A nanobody against a DUF5663 domain-containing protein from Gordonia

Target sequence: MFELNDEFLGEVGLADLPEEGRLPFLQHVYATLEQRVGKVLSEGLTNEQLSQFEAFADRDSAKVDAWLAVWAPDYLDDPEFQRLQRDMGHVAGAVDLRAEYAAQLWMVVNRPNYRETVMQILAEVKSEIAANREAILRASR

Starting nanobody sequence: DVQLQASGGGSVQAGGSLRLSCVASQNNERFKVMGWYRQVPGSQRERVALIFRFFTFYAGSVEGRFTISRDNAKNSIYLQMNNLKPEDSAVYYCRASRKSSYWGQGTQVTVSS

Co-folded model of the target and the binder:
Amino acid sequence: MFELNDEFLGEVGLADLPEEGRLPFLQHVYATLEQRVGKVLSEGLTNEQLSQFEAFADRDSAKVDAWLAVWAPDYLDDPEFQRLQRDMGHVAGAVDLRAEYAAQLWMVVNRPNYRETVMQILAEVKSEIAANREAILRASR
Amino acid sequence: DVQLQASGGGSVQAGGSLRLSCVASQNNERFKVMGWYRQVPGSQRERVALIFRFFTFYAGSVEGRFTISRDNAKNSIYLQMNNLKPEDSAVYYCRASRKSSYWGQGTQVTVSS
């Protein structure tokens, strides 16, 4: 979707950031994005929705398949499932593939605006960095 | 097999702060869910804070006071706990999940009035 790299630093006016401070700063920016995106997107998630995602992460076959029976009964015909099958290859077990697909669909079902939210927050963070350029450069000493 | 080592617990007075740490023996980026749970004897373990992709969850009772964060360079997650209350007293467990759930050994938090 986007990369936090030297090009990003140039875009926000930090091309002069010392080399040794670049990676720590970019990691901080990533952590800030993760925190803000997560706060916006997690509001209103129920315990049931969280339990579903935990079951997918745990590869709980019964819960994965029960969820898919409701939300994607024809998932074998879904181009996104077929793409995932190709990307994960033959190394992935059948439950591993179904659980990963369920996790991706869960995001679409429960937060259909997640991509827009990420890009909006990224734009806000870029603006904040640019506005605080001098303070950031001073702190890097 | 994944090992999780939790630390940072202790005793504090109400209004105080603590920072819990959990170090994984494998790269944090491999996990689909990471987070903190807590348990008081005789009760079920409850979710406190989770990270999964760009989602962060906080239990209503800790919202605004606790902050979960991740440092992939150190294979760690943290729980910053501010404005602690006696009802936050519990054993805190970190969790990481990919294909299986892995749990830390727990770290005791005791908040006195």

The site lay mostly on helices of the target. It combined a hydrophobic surface, including Leu41, Leu45, Leu50, Phe53, Trp106 and Met107, with acidic residues such as Glu54, Asp58 and Glu100. The starting nanobody met the first mainly with its CDR2 loop and the second with CDR1, CDR3 and the framework. Both chains are numbered sequentially, without an antibody numbering scheme. Every structure and outcome here was computed, and none was measured.

The first mutant changed phenylalanine 57 to tryptophan in CDR2. It came out far ahead of the starting design in the prediction and became the current lead. The phenylalanine had rested on target Leu50. The tryptophan kept that contact, reached target Leu45 and hydrogen bonded to its backbone, while binder Ser97 gained a bond to the backbone of target Asp58. The larger ring probably helped by covering more hydrophobic surface and supplying an NH donor.

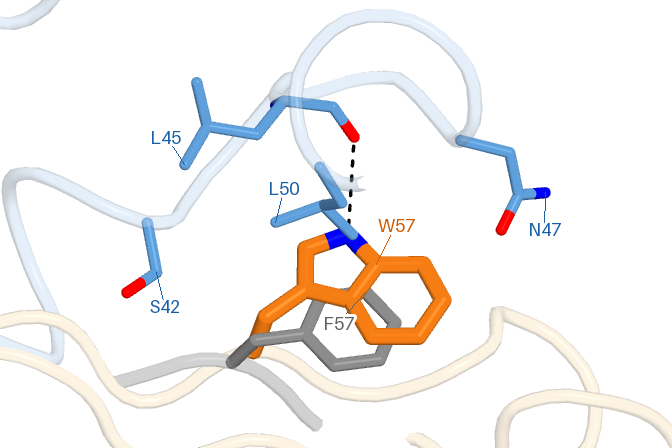
Phenylalanine 57 (gray) to tryptophan (orange), with target Ser42, Leu45, Asn47 and Leu50 in blue. Here and below, any dashes link polar atoms that lie close in one sampled model; only those that persist from model to model count as bonds in the text.

Changing phenylalanine 55 to tyrosine, also in CDR2, put the mutant behind in the prediction, and the edit was dropped. The tyrosine kept target Leu41 and Met107 and added Leu45, Trp106 and Arg111, and binder Arg53 formed a salt bridge with target Glu100. These added contacts did not explain the setback, though a hydroxyl may have been costly to bury in such oily surroundings.

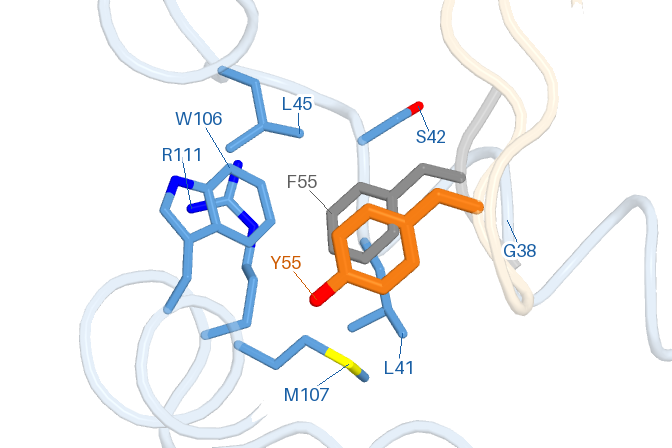
Phenylalanine 55 to tyrosine, with target Leu41, Leu45, Trp106, Met107 and Arg111.

In CDR3, serine 97 to arginine fell far behind the current lead. The serine had hydrogen bonded to target Asp58 and to the backbone of target Ala57 and Asp58. The mutant could not be placed reliably, so its contacts were unknown. Arginine might seem a natural partner for aspartate, but there was probably too little room for it.

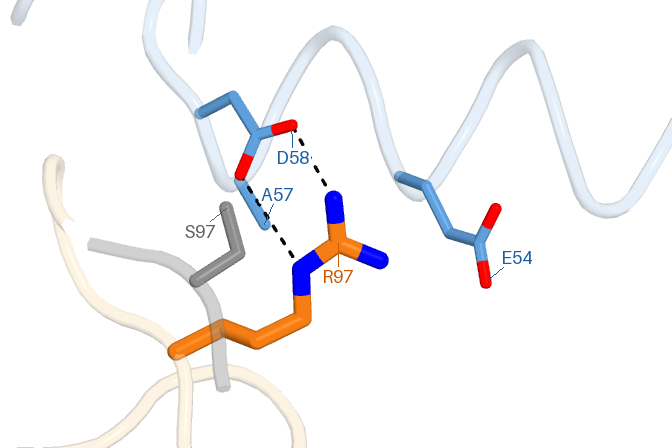
Serine 97 to arginine, with target Glu54, Ala57 and Asp58.

With threonine 56 to isoleucine in CDR2, the prediction moved ahead, and this mutant became the current lead. The backbone hydrogen bond to target Ser42 remained. The isoleucine also lay against target Glu34, Gln35 and Gly38 and made a main-chain bond with Gly38. Glycine leaves a helix face open, and a larger nonpolar side chain plausibly covered it better. Elsewhere, binder Arg53 paired with target Glu100 and binder Phe54 reached target Met107, while binder Leu50 and Ser97 gave up some contact.

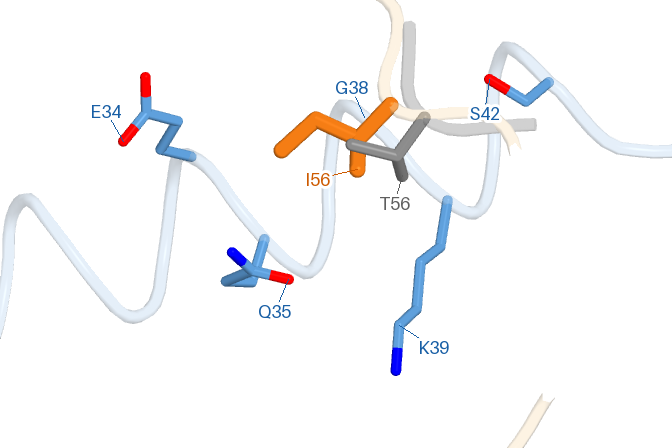
Threonine 56 to isoleucine, with target Glu34, Gln35, Gly38 and Ser42.

Lysine 99 to glycine in CDR3 finished level with the current lead and was not kept. The lysine's contact with target Arg59 and its salt bridge to target Asp96 disappeared, while the main-chain bond to target Ala57 survived. The salt bridge apparently added little, as is common for exposed ion pairs.

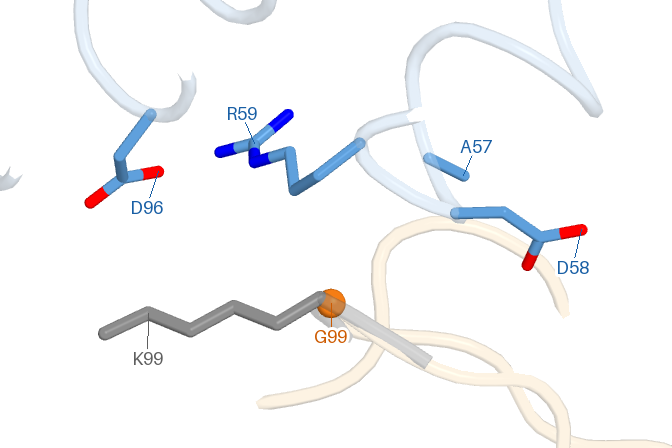
Lysine 99 to glycine, with target Ala57, Arg59 and Asp96.

Lysine 99 to threonine also left the prediction about unchanged and was set aside. The threonine touched target Arg59 but lost both the salt bridge and the bond to target Ala57, and binder Arg47 no longer packed against target Glu54. Even the backbone bond at this position seemed dispensable.

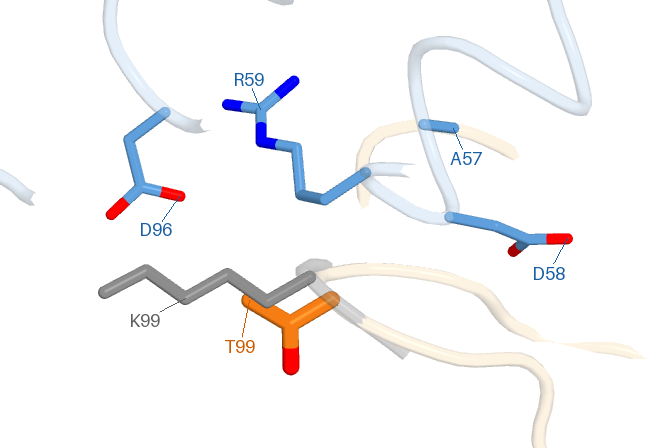
Lysine 99 to threonine, with target Ala57, Arg59 and Asp96.

The next mutant combined phenylalanine 54 to leucine in CDR2 with lysine 99 to serine. It came out ahead in the prediction, and both edits passed into the current lead. The leucine kept the phenylalanine's contacts with target Met107 and Tyr114, added Leu41 and made a main-chain bond with Gly38. The serine retained only the backbone bond to target Ala57. The earlier indifference of position 99 hinted that a better-seated leucine was responsible, but neither edit was tested alone.

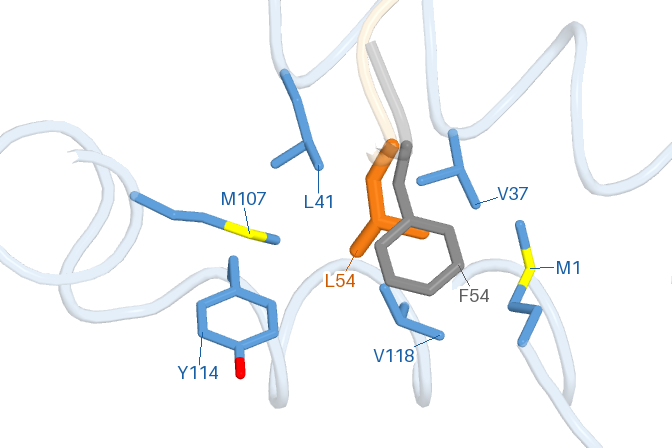
Phenylalanine 54 to leucine, with target Val37, Leu41, Met107 and Tyr114.

Two CDR2 edits, phenylalanine 52 to proline and isoleucine 56 to leucine, together came out far behind and were discarded. The phenylalanine had spanned target Leu50, Phe53 and Trp106, whereas the proline touched only Phe53. The new leucine kept the isoleucine's packing but neither backbone bond. Binder Arg53 lost its contacts, and binder Leu54 left target Leu41 for Phe2 and Tyr30. The loop seemed to have shifted, perhaps strained by proline, although the blame could not be divided.

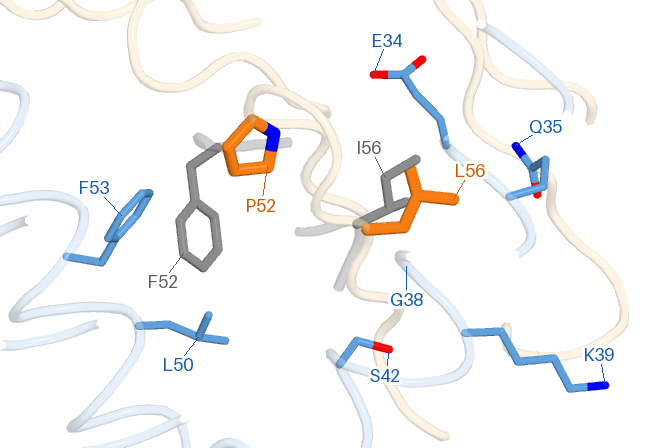
Isoleucine 56 to leucine and phenylalanine 52 to proline, with target Glu34, Gly38, Ser42, Leu50 and Phe53.

Phenylalanine 55 to isoleucine drew even with the current lead and was not adopted. The isoleucine held target Leu41, Ser42, Leu45, Trp106 and Met107, losing only Arg111. Taken with the tyrosine mutant, this suggested that being nonpolar mattered more here than being aromatic.

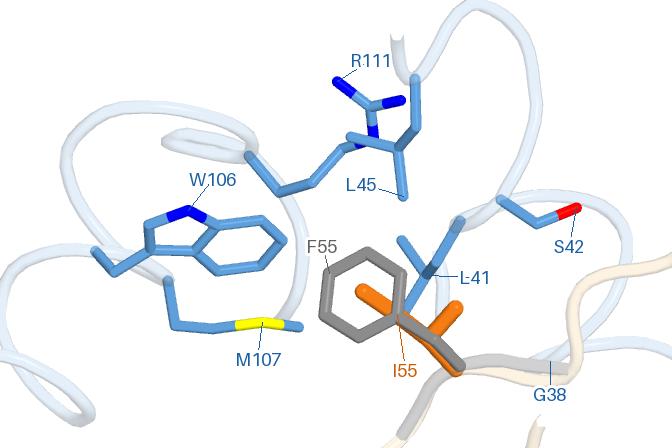
Phenylalanine 55 to isoleucine, with target Leu41, Leu45, Trp106, Met107 and Arg111.

Shortening leucine 54 to valine made little difference to the prediction, so leucine stayed. The valine still touched target Leu41 and Tyr114 but lost Met107 and the bond to Gly38, and binder Phe55 slipped off target Ser42. Either aliphatic side chain appeared adequate.

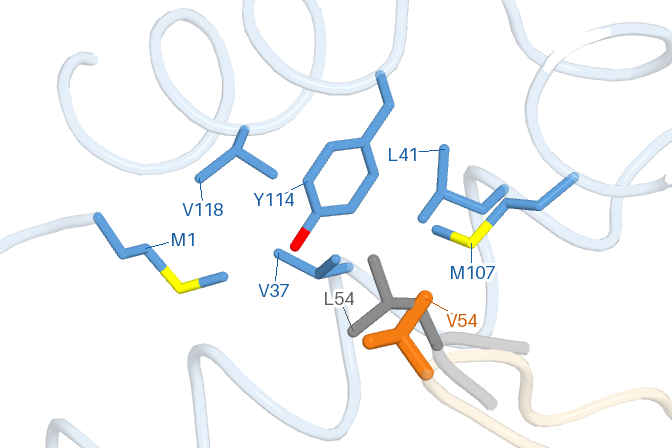
Leucine 54 to valine, with target Leu41, Met107 and Tyr114.

Arginine 53 to lysine in CDR2, paired with serine 97 to tyrosine, landed far behind, and neither edit was retained. The lysine stayed on target Phe53 but lost the salt bridge to Glu100. The tyrosine traded the serine's bonds with target Ala57 and Asp58 for packing on Ala57 and a bond to Arg59. Binder Lys32 and Val33 lost touch with target Ala57, and binder Arg95 stopped packing on target Glu54. Crowding at position 97 would fit the earlier arginine result, but the lysine could also have contributed.

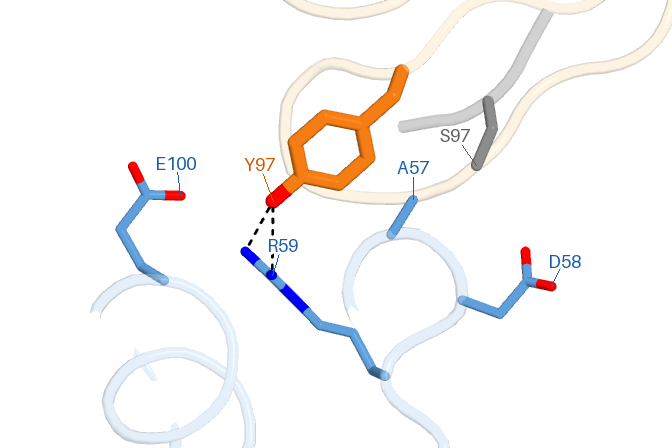
Serine 97 to tyrosine, with target Ala57, Asp58, Arg59 and Glu100.

A mutant carrying valine 33 to tryptophan in CDR1 and serine 101 to asparagine in CDR3 came out roughly level and went no further. The tryptophan added target Leu50 and Glu54 to the valine's Phe53 and Ala57. The asparagine only grazed target Asp58, to which the serine had bonded, and binder Lys32, Arg47 and Ser97 lost polar interactions. Gains and losses may have cancelled.

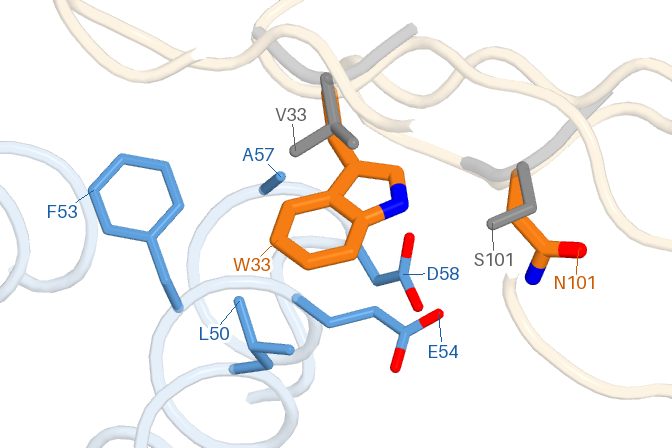
Valine 33 to tryptophan and serine 101 to asparagine, with target Leu50, Phe53, Glu54, Ala57 and Asp58.

The prediction hardly moved for serine 100 to glycine in CDR3, and the current lead stood. The serine had only brushed target Ala57 and Asp58. The flexible glycine made a main-chain bond with Asp58, without evident benefit.

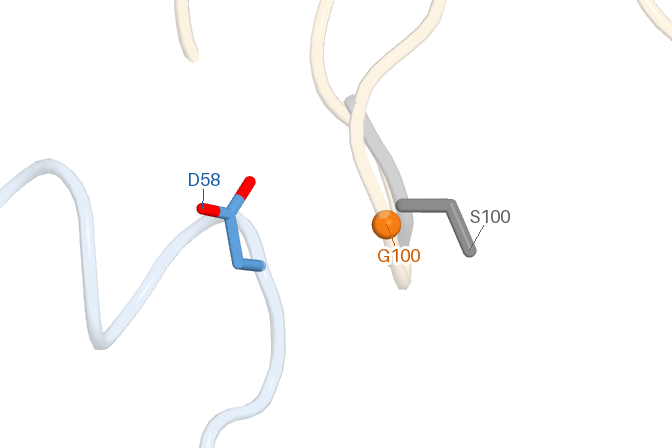
Serine 100 to glycine, with target Asp58.

Methionine 34 to leucine in CDR1 tied with the current lead and was left out. Neither side chain made lasting contact with the target, so this conservative edit presumably left the interface alone.

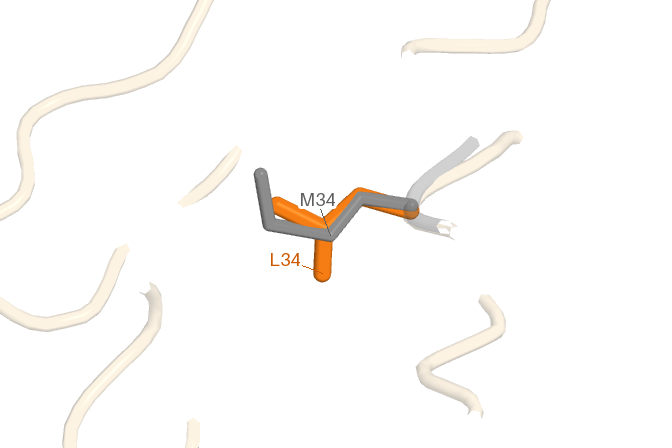
Methionine 34 to leucine, with no target residue near enough to be drawn.

Tryptophan 57 to methionine dropped far behind in the prediction and was rejected. In the current lead the tryptophan lay against target Ser42 and Leu50, while the mutant had no dependable placement. Since phenylalanine had also supported a complex, a broad, rigid ring seemed to offer something that a flexible hydrophobic chain could not.

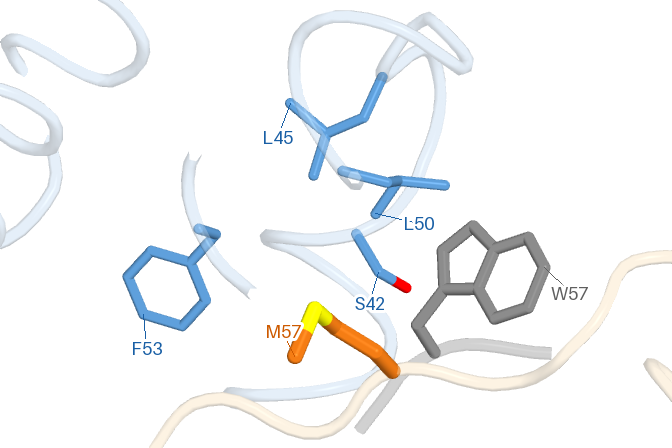
Tryptophan 57 to methionine, with target Ser42, Leu45, Leu50 and Phe53.

In CDR1, lysine 32 to leucine came out neither ahead nor behind and was not carried forward. The leucine kept the contact with target Ala57 and removed both a salt bridge to target Glu100 and a like charge near target Arg59, effects that may have offset each other. Binder Arg98 also replaced binder Arg53 in pairing with Glu100.

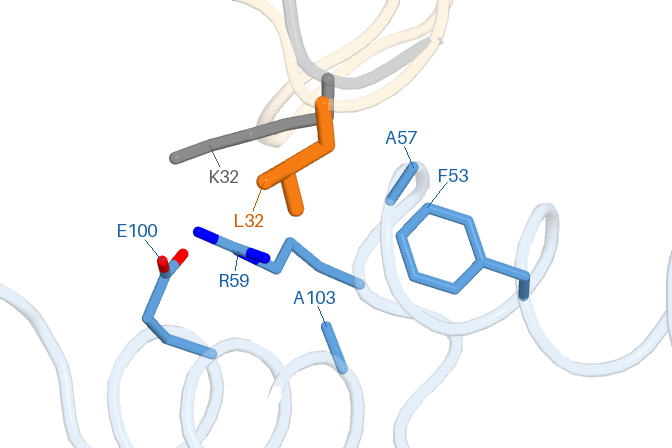
Lysine 32 to leucine, with target Ala57, Arg59 and Glu100.

Lysine 32 to arginine, together with leucine 50 to arginine in CDR2, trailed the current lead by a wide margin and was dropped. No trustworthy arrangement of the complex emerged. The lysine had sat near target Arg59, and the leucine had lightly touched target Leu50 and Glu54. A bulky charge could have been awkward in either place, and the two edits could not be separated.

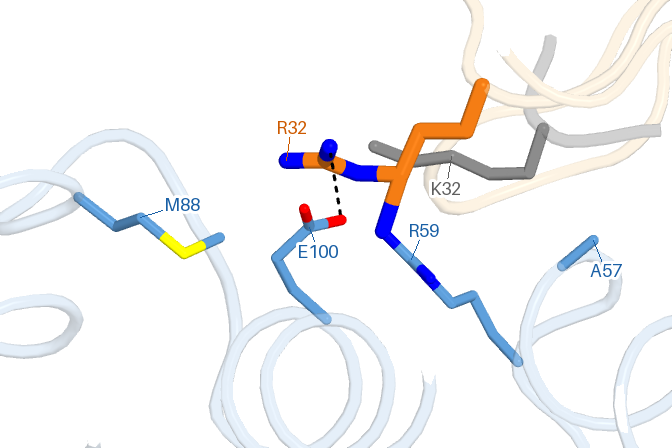
Lysine 32 to arginine, with target Ala57, Arg59, Met88 and Glu100.

The best design overall carried phenylalanine 54 to leucine, threonine 56 to isoleucine, phenylalanine 57 to tryptophan and lysine 99 to serine. It came out far ahead of the start in the prediction, with a confidently modelled interface.

Final nanobody sequence: DVQLQASGGGSVQAGGSLRLSCVASQNNERFKVMGWYRQVPGSQRERVALIFRLFIWYAGSVEGRFTISRDNAKNSIYLQMNNLKPEDSAVYYCRASRSSSYWGQGTQVTVSS

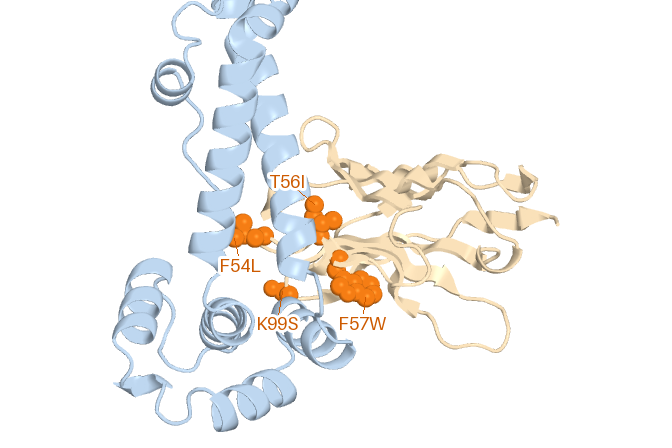
The final complex, with the target in pale blue, the nanobody in pale orange and the side chains that differ from the start as orange spheres.

For this target, the predictions favored a hydrophobic CDR2 lying close along the helices. They favored tryptophan at binder position 57 over target Leu50, isoleucine at 56 against target Gly38, and phenylalanine or isoleucine at 55 among target Leu41, Leu45, Trp106 and Met107. Leucine or valine suited position 54, and the best design retained binder Phe52 on target Leu50, Phe53 and Trp106.

On the acidic side, the predictions favored a small hydrogen-bonding serine at binder position 97 beside target Asp58. Binder Tyr37, Arg47 and Arg95 engaged target Glu54 in the best design but were never varied. Positions 34, 99 and 100 tolerated the edits tried, and position 32 accepted leucine. The predictions argued against tyrosine at 55, methionine at 57 and bulk at 97, and, on the evidence of paired edits only, against proline at 52 with leucine at 56, or arginines at both 32 and 50.